How do you grip a surface where flexible, positively charged side chains surround a small hydrophobic patch? That is the problem at this site on YhbY, a ribosome assembly RNA-binding protein from Gammaproteobacteria. All structures and binding effects here come from computation, and none has been measured.

Target sequence: MTATAKPLSEKQKKHLRGLAHALAPVSHLGNAGVTDAFLAELETTLAHHELIKLKVLAPDRTQRDTTIETLVERTGAIVITRIGNIAVLYRPNPGGPQLELPEN

Starting minibinder: RERALRELREFYLAARAEYERVLALLKASGASAEHIRMFKNLGEDLQENYERLVAEYDLYKSDAEFRRYANGVLDEFIAQFREFAASR

Backbone model:
Amino acid sequence: MTATAKPLSEKQKKHLRGLAHALAPVSHLGNAGVTDAFLAELETTLAHHELIKLKVLAPDRTQRDTTIETLVERTGAIVITRIGNIAVLYRPNPGGPQLELPEN
Amino acid sequence: RERALRELREFYLAARAEYERVLALLKASGASAEHIRMFKNLGEDLQENYERLVAEYDLYKSDAEFRRYANGVLDEFIAQFREFAASR
């Protein structure tokens, strides 16, 4: 297993899920799919907002899940939860996380 | 415990009713088969999220914490259903 991302406890994931309820989706992934332009914009967004909501639309749920897996692989973000077409992603800033998480 | 899960089930049924209302509206408005299929994906997601909330009840330290999160999940589904109604 890779050691590229710090694992989150269930308590920490629960905390992040709670914080995410107040967020508005920052990006919509549509017909063009996962393009280089989309990834560049997503990287910038994650750098500024560590915890974000994305709206991901796809013809079926398997394609939606595959799209999300691609985003995770390309950005290193963690999927906190999925609520219908909404995916909540978290990526702590490598130089120092901005969001305060509960201890384990 | 029984009260919190009963409240969740009642809200789930209300969210399911909203799903059915929007589905009927999409069919009546002549939405494409693809658009309707994409909307039906949300119905499957709603059922799965409800089942997950029930299964994970004991992970929450209080009924208030559980209710706050569970209501947020169901509210989000209702919002997504209404977005489909608006975008038909």

The binder's second helix presents Glu44, Asp45 and Glu48 to target Arg61, while its third lays Val73 and Phe77 against target Ile83. Each round mutates the best design so far, the reference, and is compared with it. Residues belong to the binder unless marked as the target's.

Round 1 makes p.Lys61Asp, and predicted affinity rises. Both side chains only graze target Lys14 from this loop position, so direct contacts explain little. Replacing a positive charge with a negative one near a lysine probably helps at longer range. This becomes the reference.

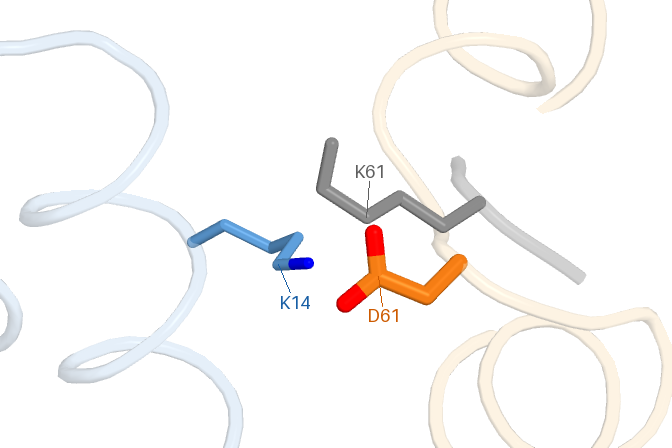
Close-up of p.Lys61Asp and target Lys14, with the old side chain gray, the new one orange and target residues blue. Dashes in these pictures mark polar contacts in a single prediction; the text follows the consensus of the predictions, so the two can differ.

Round 2 combines p.Leu59Glu/p.Glu65Ala, and predicted affinity falls. Position 59, in helix 2, keeps its backbone hydrogen bond to target Lys14, but Ala65 in helix 3 cannot make glutamate's salt bridge to that lysine. Tyr60 also loses a hydrogen bond to target Arg17. The missing bridge is a plausible cause, though neither mutation is isolated.

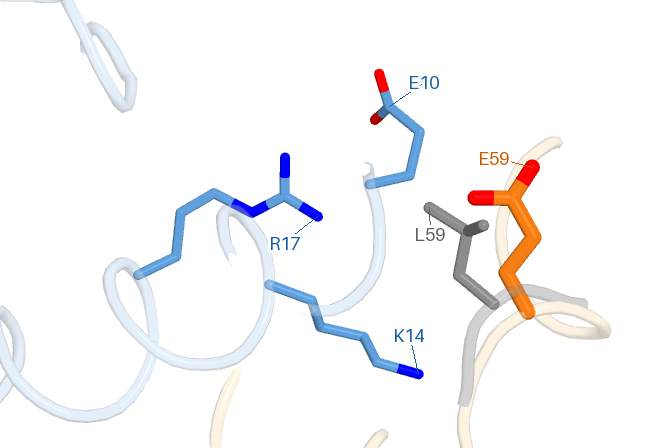
p.Leu59Glu with target Glu10, Lys14 and Arg17.

With p.Tyr60Phe/p.Phe77Tyr in round 3, predicted affinity drops. The loop's Phe60 still rests on target Lys14 but lacks the hydroxyl to bond with target Arg17. Tyr77 keeps its packing on target Ile83 and Gly84 and adds a hydrogen bond to that glycine's backbone. Apparently the two hydroxyls are not an even trade.

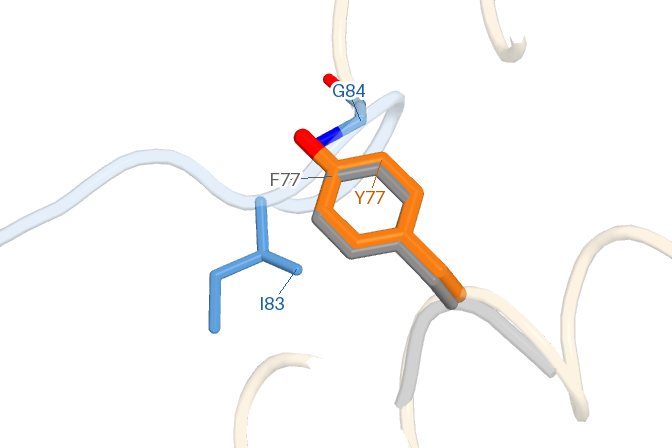
p.Phe77Tyr with target Ile83 and Gly84.

Round 4, p.Glu48Gln/p.Glu83Leu, lowers predicted affinity. Gln48 reduces a salt bridge with target Arg61 to a hydrogen bond, and Leu83 in helix 3 hardly reaches target Lys55, which glutamate pairs with. Tyr60's hydrogen bond goes too. Removing two acids probably suits this basic surface poorly.

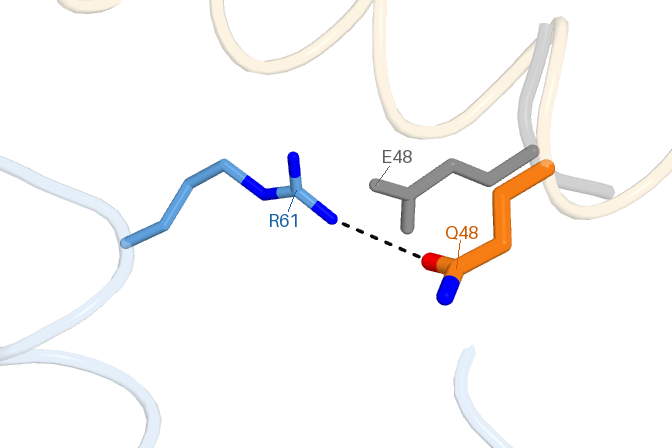
p.Glu48Gln with target Arg61.

In round 5, p.Glu65Gln/p.Gly72Ser brings a fall in predicted affinity. Ser72 in helix 3 meets target His21, which glycine only brushes, and Asp45 gains packing on target Arg61. However, neutral Gln65 gives up the bridge to target Lys14, and Tyr60 loses its hydrogen bond. Together with round 2, this suggests that position 65 needs its charge.

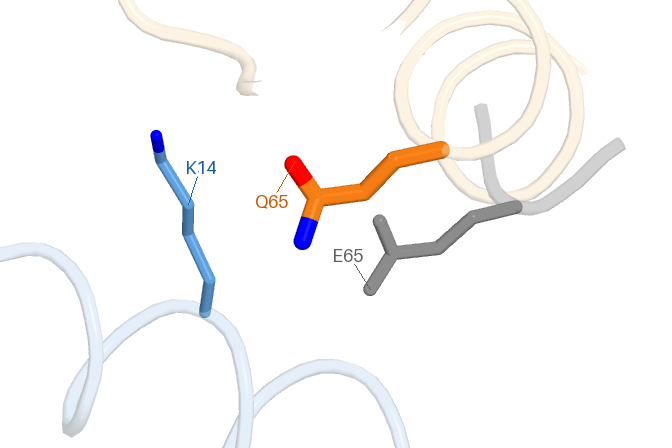
p.Glu65Gln with target Lys14.

Round 6 introduces p.Glu56Leu/p.Leu59Glu in helix 2, and predicted affinity rises. Glu56 bridges to target Arg17 but lies near the like charge of target Glu10, whereas Leu56 packs against the arginine. Glu59 keeps the backbone bond to target Lys14, though it now sits near target Glu10 itself, and Arg52 gains a hydrogen bond to target Thr81. Arginine's hydrocarbon stem can be a good packing partner, but the credit cannot be divided. Both mutations enter the reference.

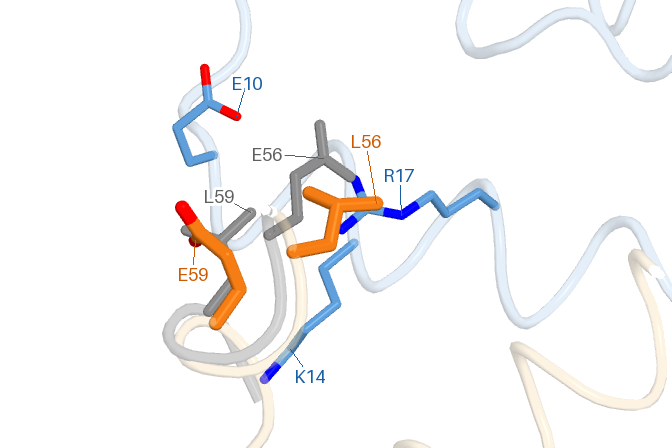
p.Glu56Leu/p.Leu59Glu with target Glu10, Lys14 and Arg17.

Predicted affinity falls with p.Leu42Ile in round 7. This helix 2 side chain shifts from target Gly84 to target Asn85, and the contacts of Arg52 with target Thr81 and Leu56 with target Arg17 disappear. Branching closer to the backbone may change how the whole helix sits.

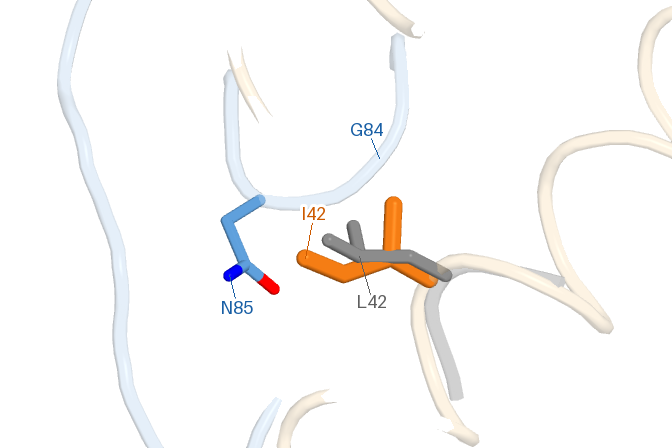
p.Leu42Ile with target Gly84 and Asn85.

Round 8 tests p.Arg37Leu/p.Asn49Gln, both in helix 2, and predicted affinity declines. Leu37 loses arginine's faint contact with target Pro59. Asn49 hydrogen bonds to the backbone of target Arg82, but Gln49 only skims target Arg82 and Ile83, and Arg52 lets go of target Thr81. One extra methylene may misplace the amide.

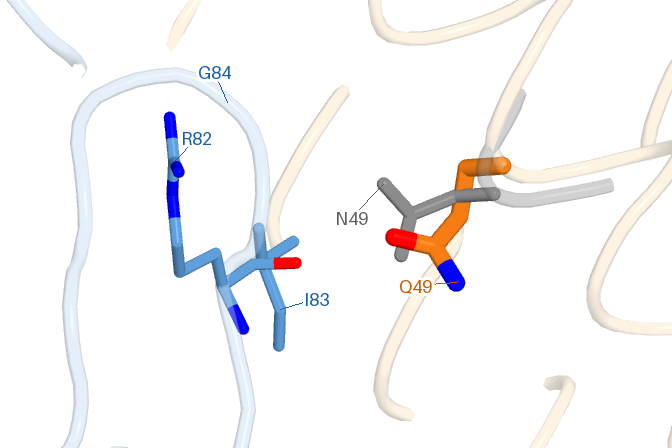
p.Asn49Gln with target Arg82, Ile83 and Gly84.

For p.Ala55Glu/p.Leu56Gln in round 9, predicted affinity falls sharply. In the reference, Ala55 has no lasting target contact and Leu56 lies against target Arg17. The mutant cannot be placed reliably, so its contacts offer no explanation.

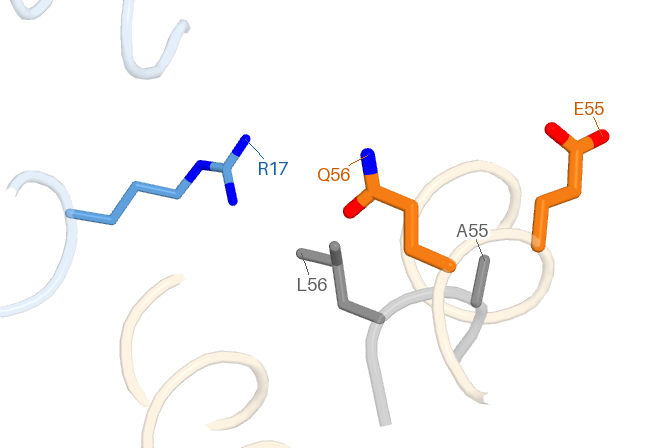
p.Ala55Glu/p.Leu56Gln with target Arg17.

Round 10 takes p.Leu56Gln alone, and predicted affinity plunges. Again no trustworthy binding geometry emerges. Exchanging the leucine on target Arg17 for an amide is enough for a large loss in this background, without Glu55.

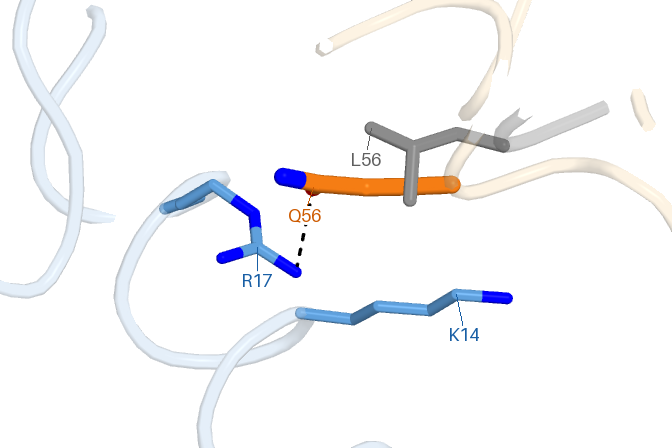
p.Leu56Gln with target Lys14 and Arg17.

Round 11, p.Ala55Glu/p.Phe77Leu, leaves predicted affinity about level, and the reference stands. Glu55, like alanine, stays clear of the target. Leu77 gives up target Gly84 but still covers target Ile83, so an aromatic ring seems dispensable here.

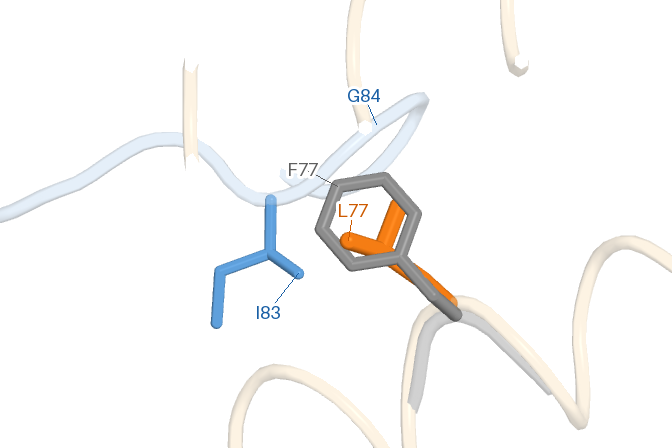
p.Phe77Leu with target Ile83 and Gly84.

With p.Leu56Val in round 12, predicted affinity falls. Valine is hydrophobic but apparently too short to reach target Arg17. The hydrogen bonds of Arg52 to target Thr81 and Tyr60 to target Arg17 vanish as well, along with a salt bridge that Asp61 makes to target Lys14 in the current reference.

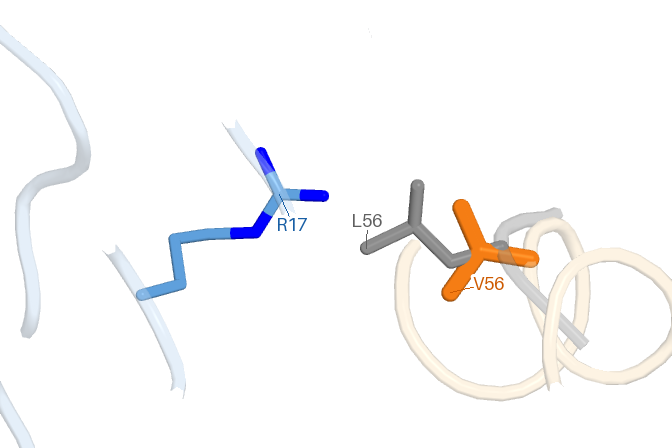
p.Leu56Val with target Arg17.

Round 13 pairs p.Leu56Pro/p.Glu76Tyr, and predicted affinity drops steeply. The mutations replace Leu56 on target Arg17 and Glu76 on target Ile83 and Ile86, and the resulting complex is too uncertain to read. Proline may disrupt helix 2, or tyrosine may crowd the face of helix 3.

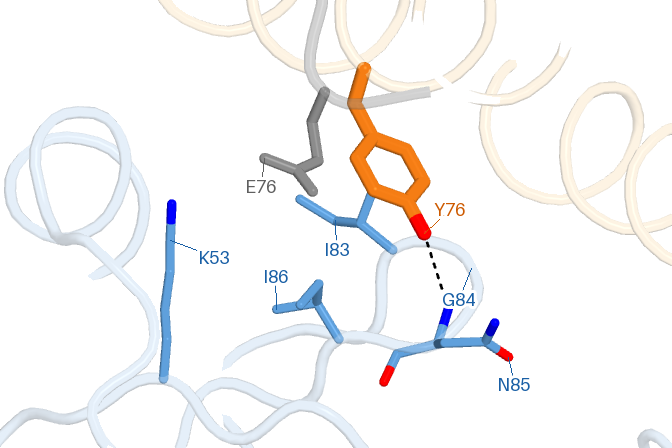
p.Glu76Tyr with target Lys53, Ile83, Gly84, Asn85 and Ile86.

In round 14, p.Asn49Glu/p.Val73Ile lowers predicted affinity. Ile73 contacts target Ile83 just as valine does, while Glu49 loses asparagine's bond to the backbone of target Arg82. Glu65 gains packing on target Lys14 and Glu59 moves clear of target Glu10, but Arg52 and Leu56 lose their partners. As in round 8, a longer residue at 49 may fit poorly.

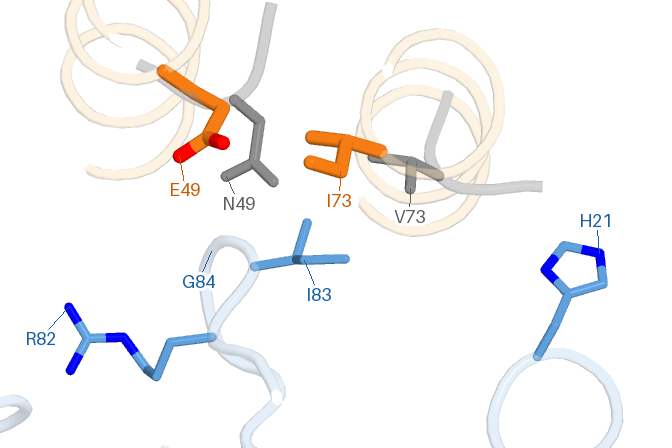
p.Asn49Glu/p.Val73Ile with target His21, Arg82, Ile83 and Gly84.

A large fall in predicted affinity follows p.Gly72Thr/p.Gln80His in round 15, with no dependable model of the complex. In the reference, Gln80 hydrogen bonds to the backbone of target Ile83 and Asn85, which a rigid histidine ring may not manage. Threonine could also crowd target His21, where glycine takes almost no room.

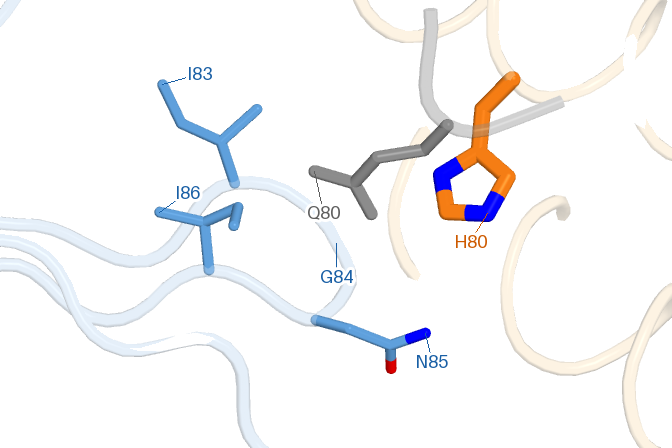
p.Gln80His with target Ile83, Gly84, Asn85 and Ile86.

Round 16 makes p.Tyr69Phe/p.Glu76Asp in helix 3, and predicted affinity falls a long way. Phe69 stays on target Arg17 but loses tyrosine's packing and backbone hydrogen bond with target His21. Asp76 keeps touching target Ile83 and Ile86 and adds a salt bridge to target Lys53. Elsewhere, Gln80 gains target Ile86, Met38 leaves target Pro59, and Arg52 leaves target Thr81. The new bridge evidently does not offset the losses.

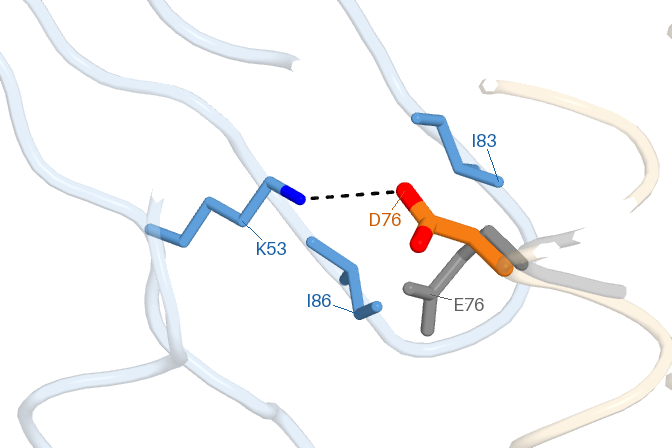
p.Glu76Asp with target Lys53, Ile83 and Ile86.

Round 17 joins p.Leu56Gln/p.Phe77Leu, and predicted affinity rises. Gln56 packs on target Arg17 as leucine does, Leu77 keeps target Ile83 but not Gly84, and Arg52 loses its bond to target Thr81. These contacts do not explain the gain. Since Gln56 alone brings a large predicted loss, its effect depends on position 77, perhaps because the smaller leucine lets the helices settle differently. The pair becomes the reference.

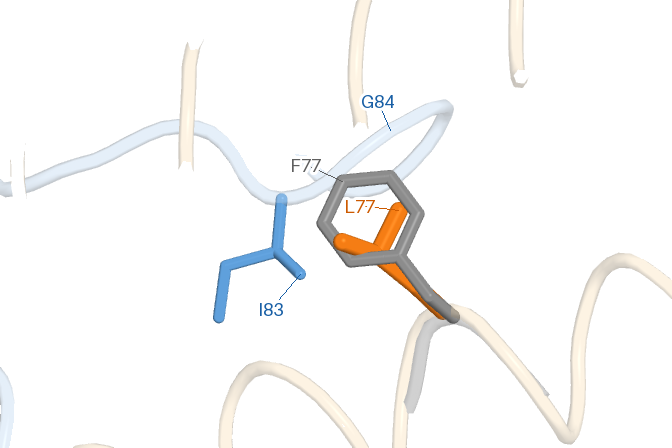
p.Phe77Leu with target Ile83 and Gly84.

Predicted affinity is essentially unchanged by p.Phe84Tyr in round 18. Either ring, late in helix 3, only brushes target Asn85, so the hydroxyl seems to have little to do. Phe84 stays.

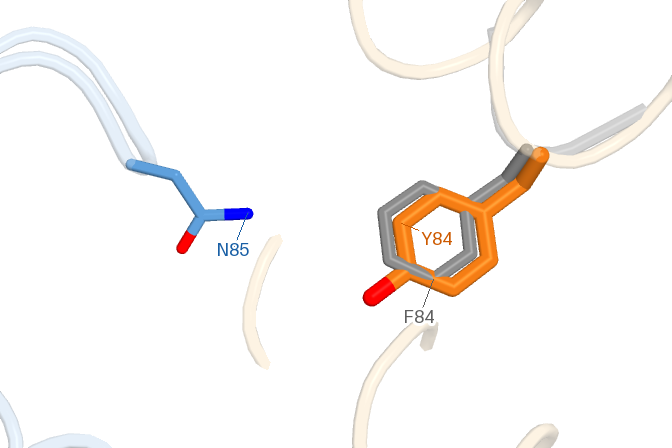
p.Phe84Tyr with target Asn85.

The best design overall is the round 17 reference, p.Glu56Gln/p.Leu59Glu/p.Lys61Asp/p.Phe77Leu relative to the start. Its predicted affinity is far higher than the starting design's, and its interface is modelled with confidence.

Final sequence: RERALRELREFYLAARAEYERVLALLKASGASAEHIRMFKNLGEDLQENYERLVAQYDEYDSDAEFRRYANGVLDELIAQFREFAASR

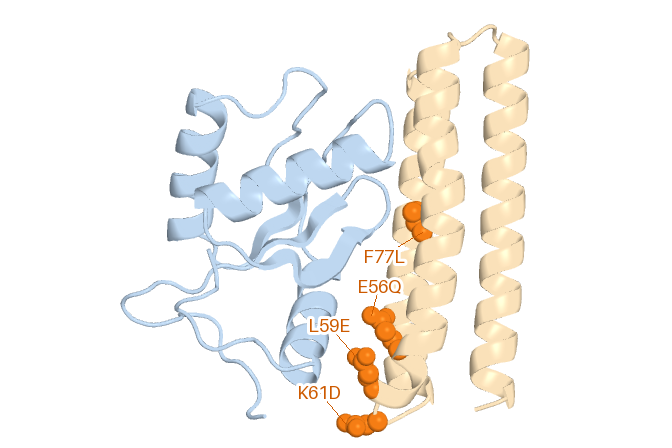
The final complex, with the target pale blue, the binder pale orange and side chains that differ from the start as orange spheres.

So what does this target want? The predictions favor acids facing its basic residues: Glu65 and Asp61 near target Lys14, Glu83 at target Lys55, and Glu44, Asp45 and Glu48 at target Arg61, with Asp45 also reaching target Arg64. Target Arg17 is best surrounded by Glu59, Tyr60, Tyr69 and a side chain at 56 long enough to pack on it, either leucine or, when paired with Leu77, glutamine.

Around target Ile83 and Gly84, the predictions favor nonpolar packing from Leu42, Val73 and Leu77, with the amides of Asn49 and Gln80 placed toward the target's backbone. They argue against neutralizing the bridging acids at 48, 65 and 83, removing the tyrosine hydroxyls at 60 and 69, enlarging Gly72, or putting isoleucine at 42 or valine or proline at 56. Many of these preferences rest on paired mutations, so treat them as provisional and judge each side chain in the context of the others.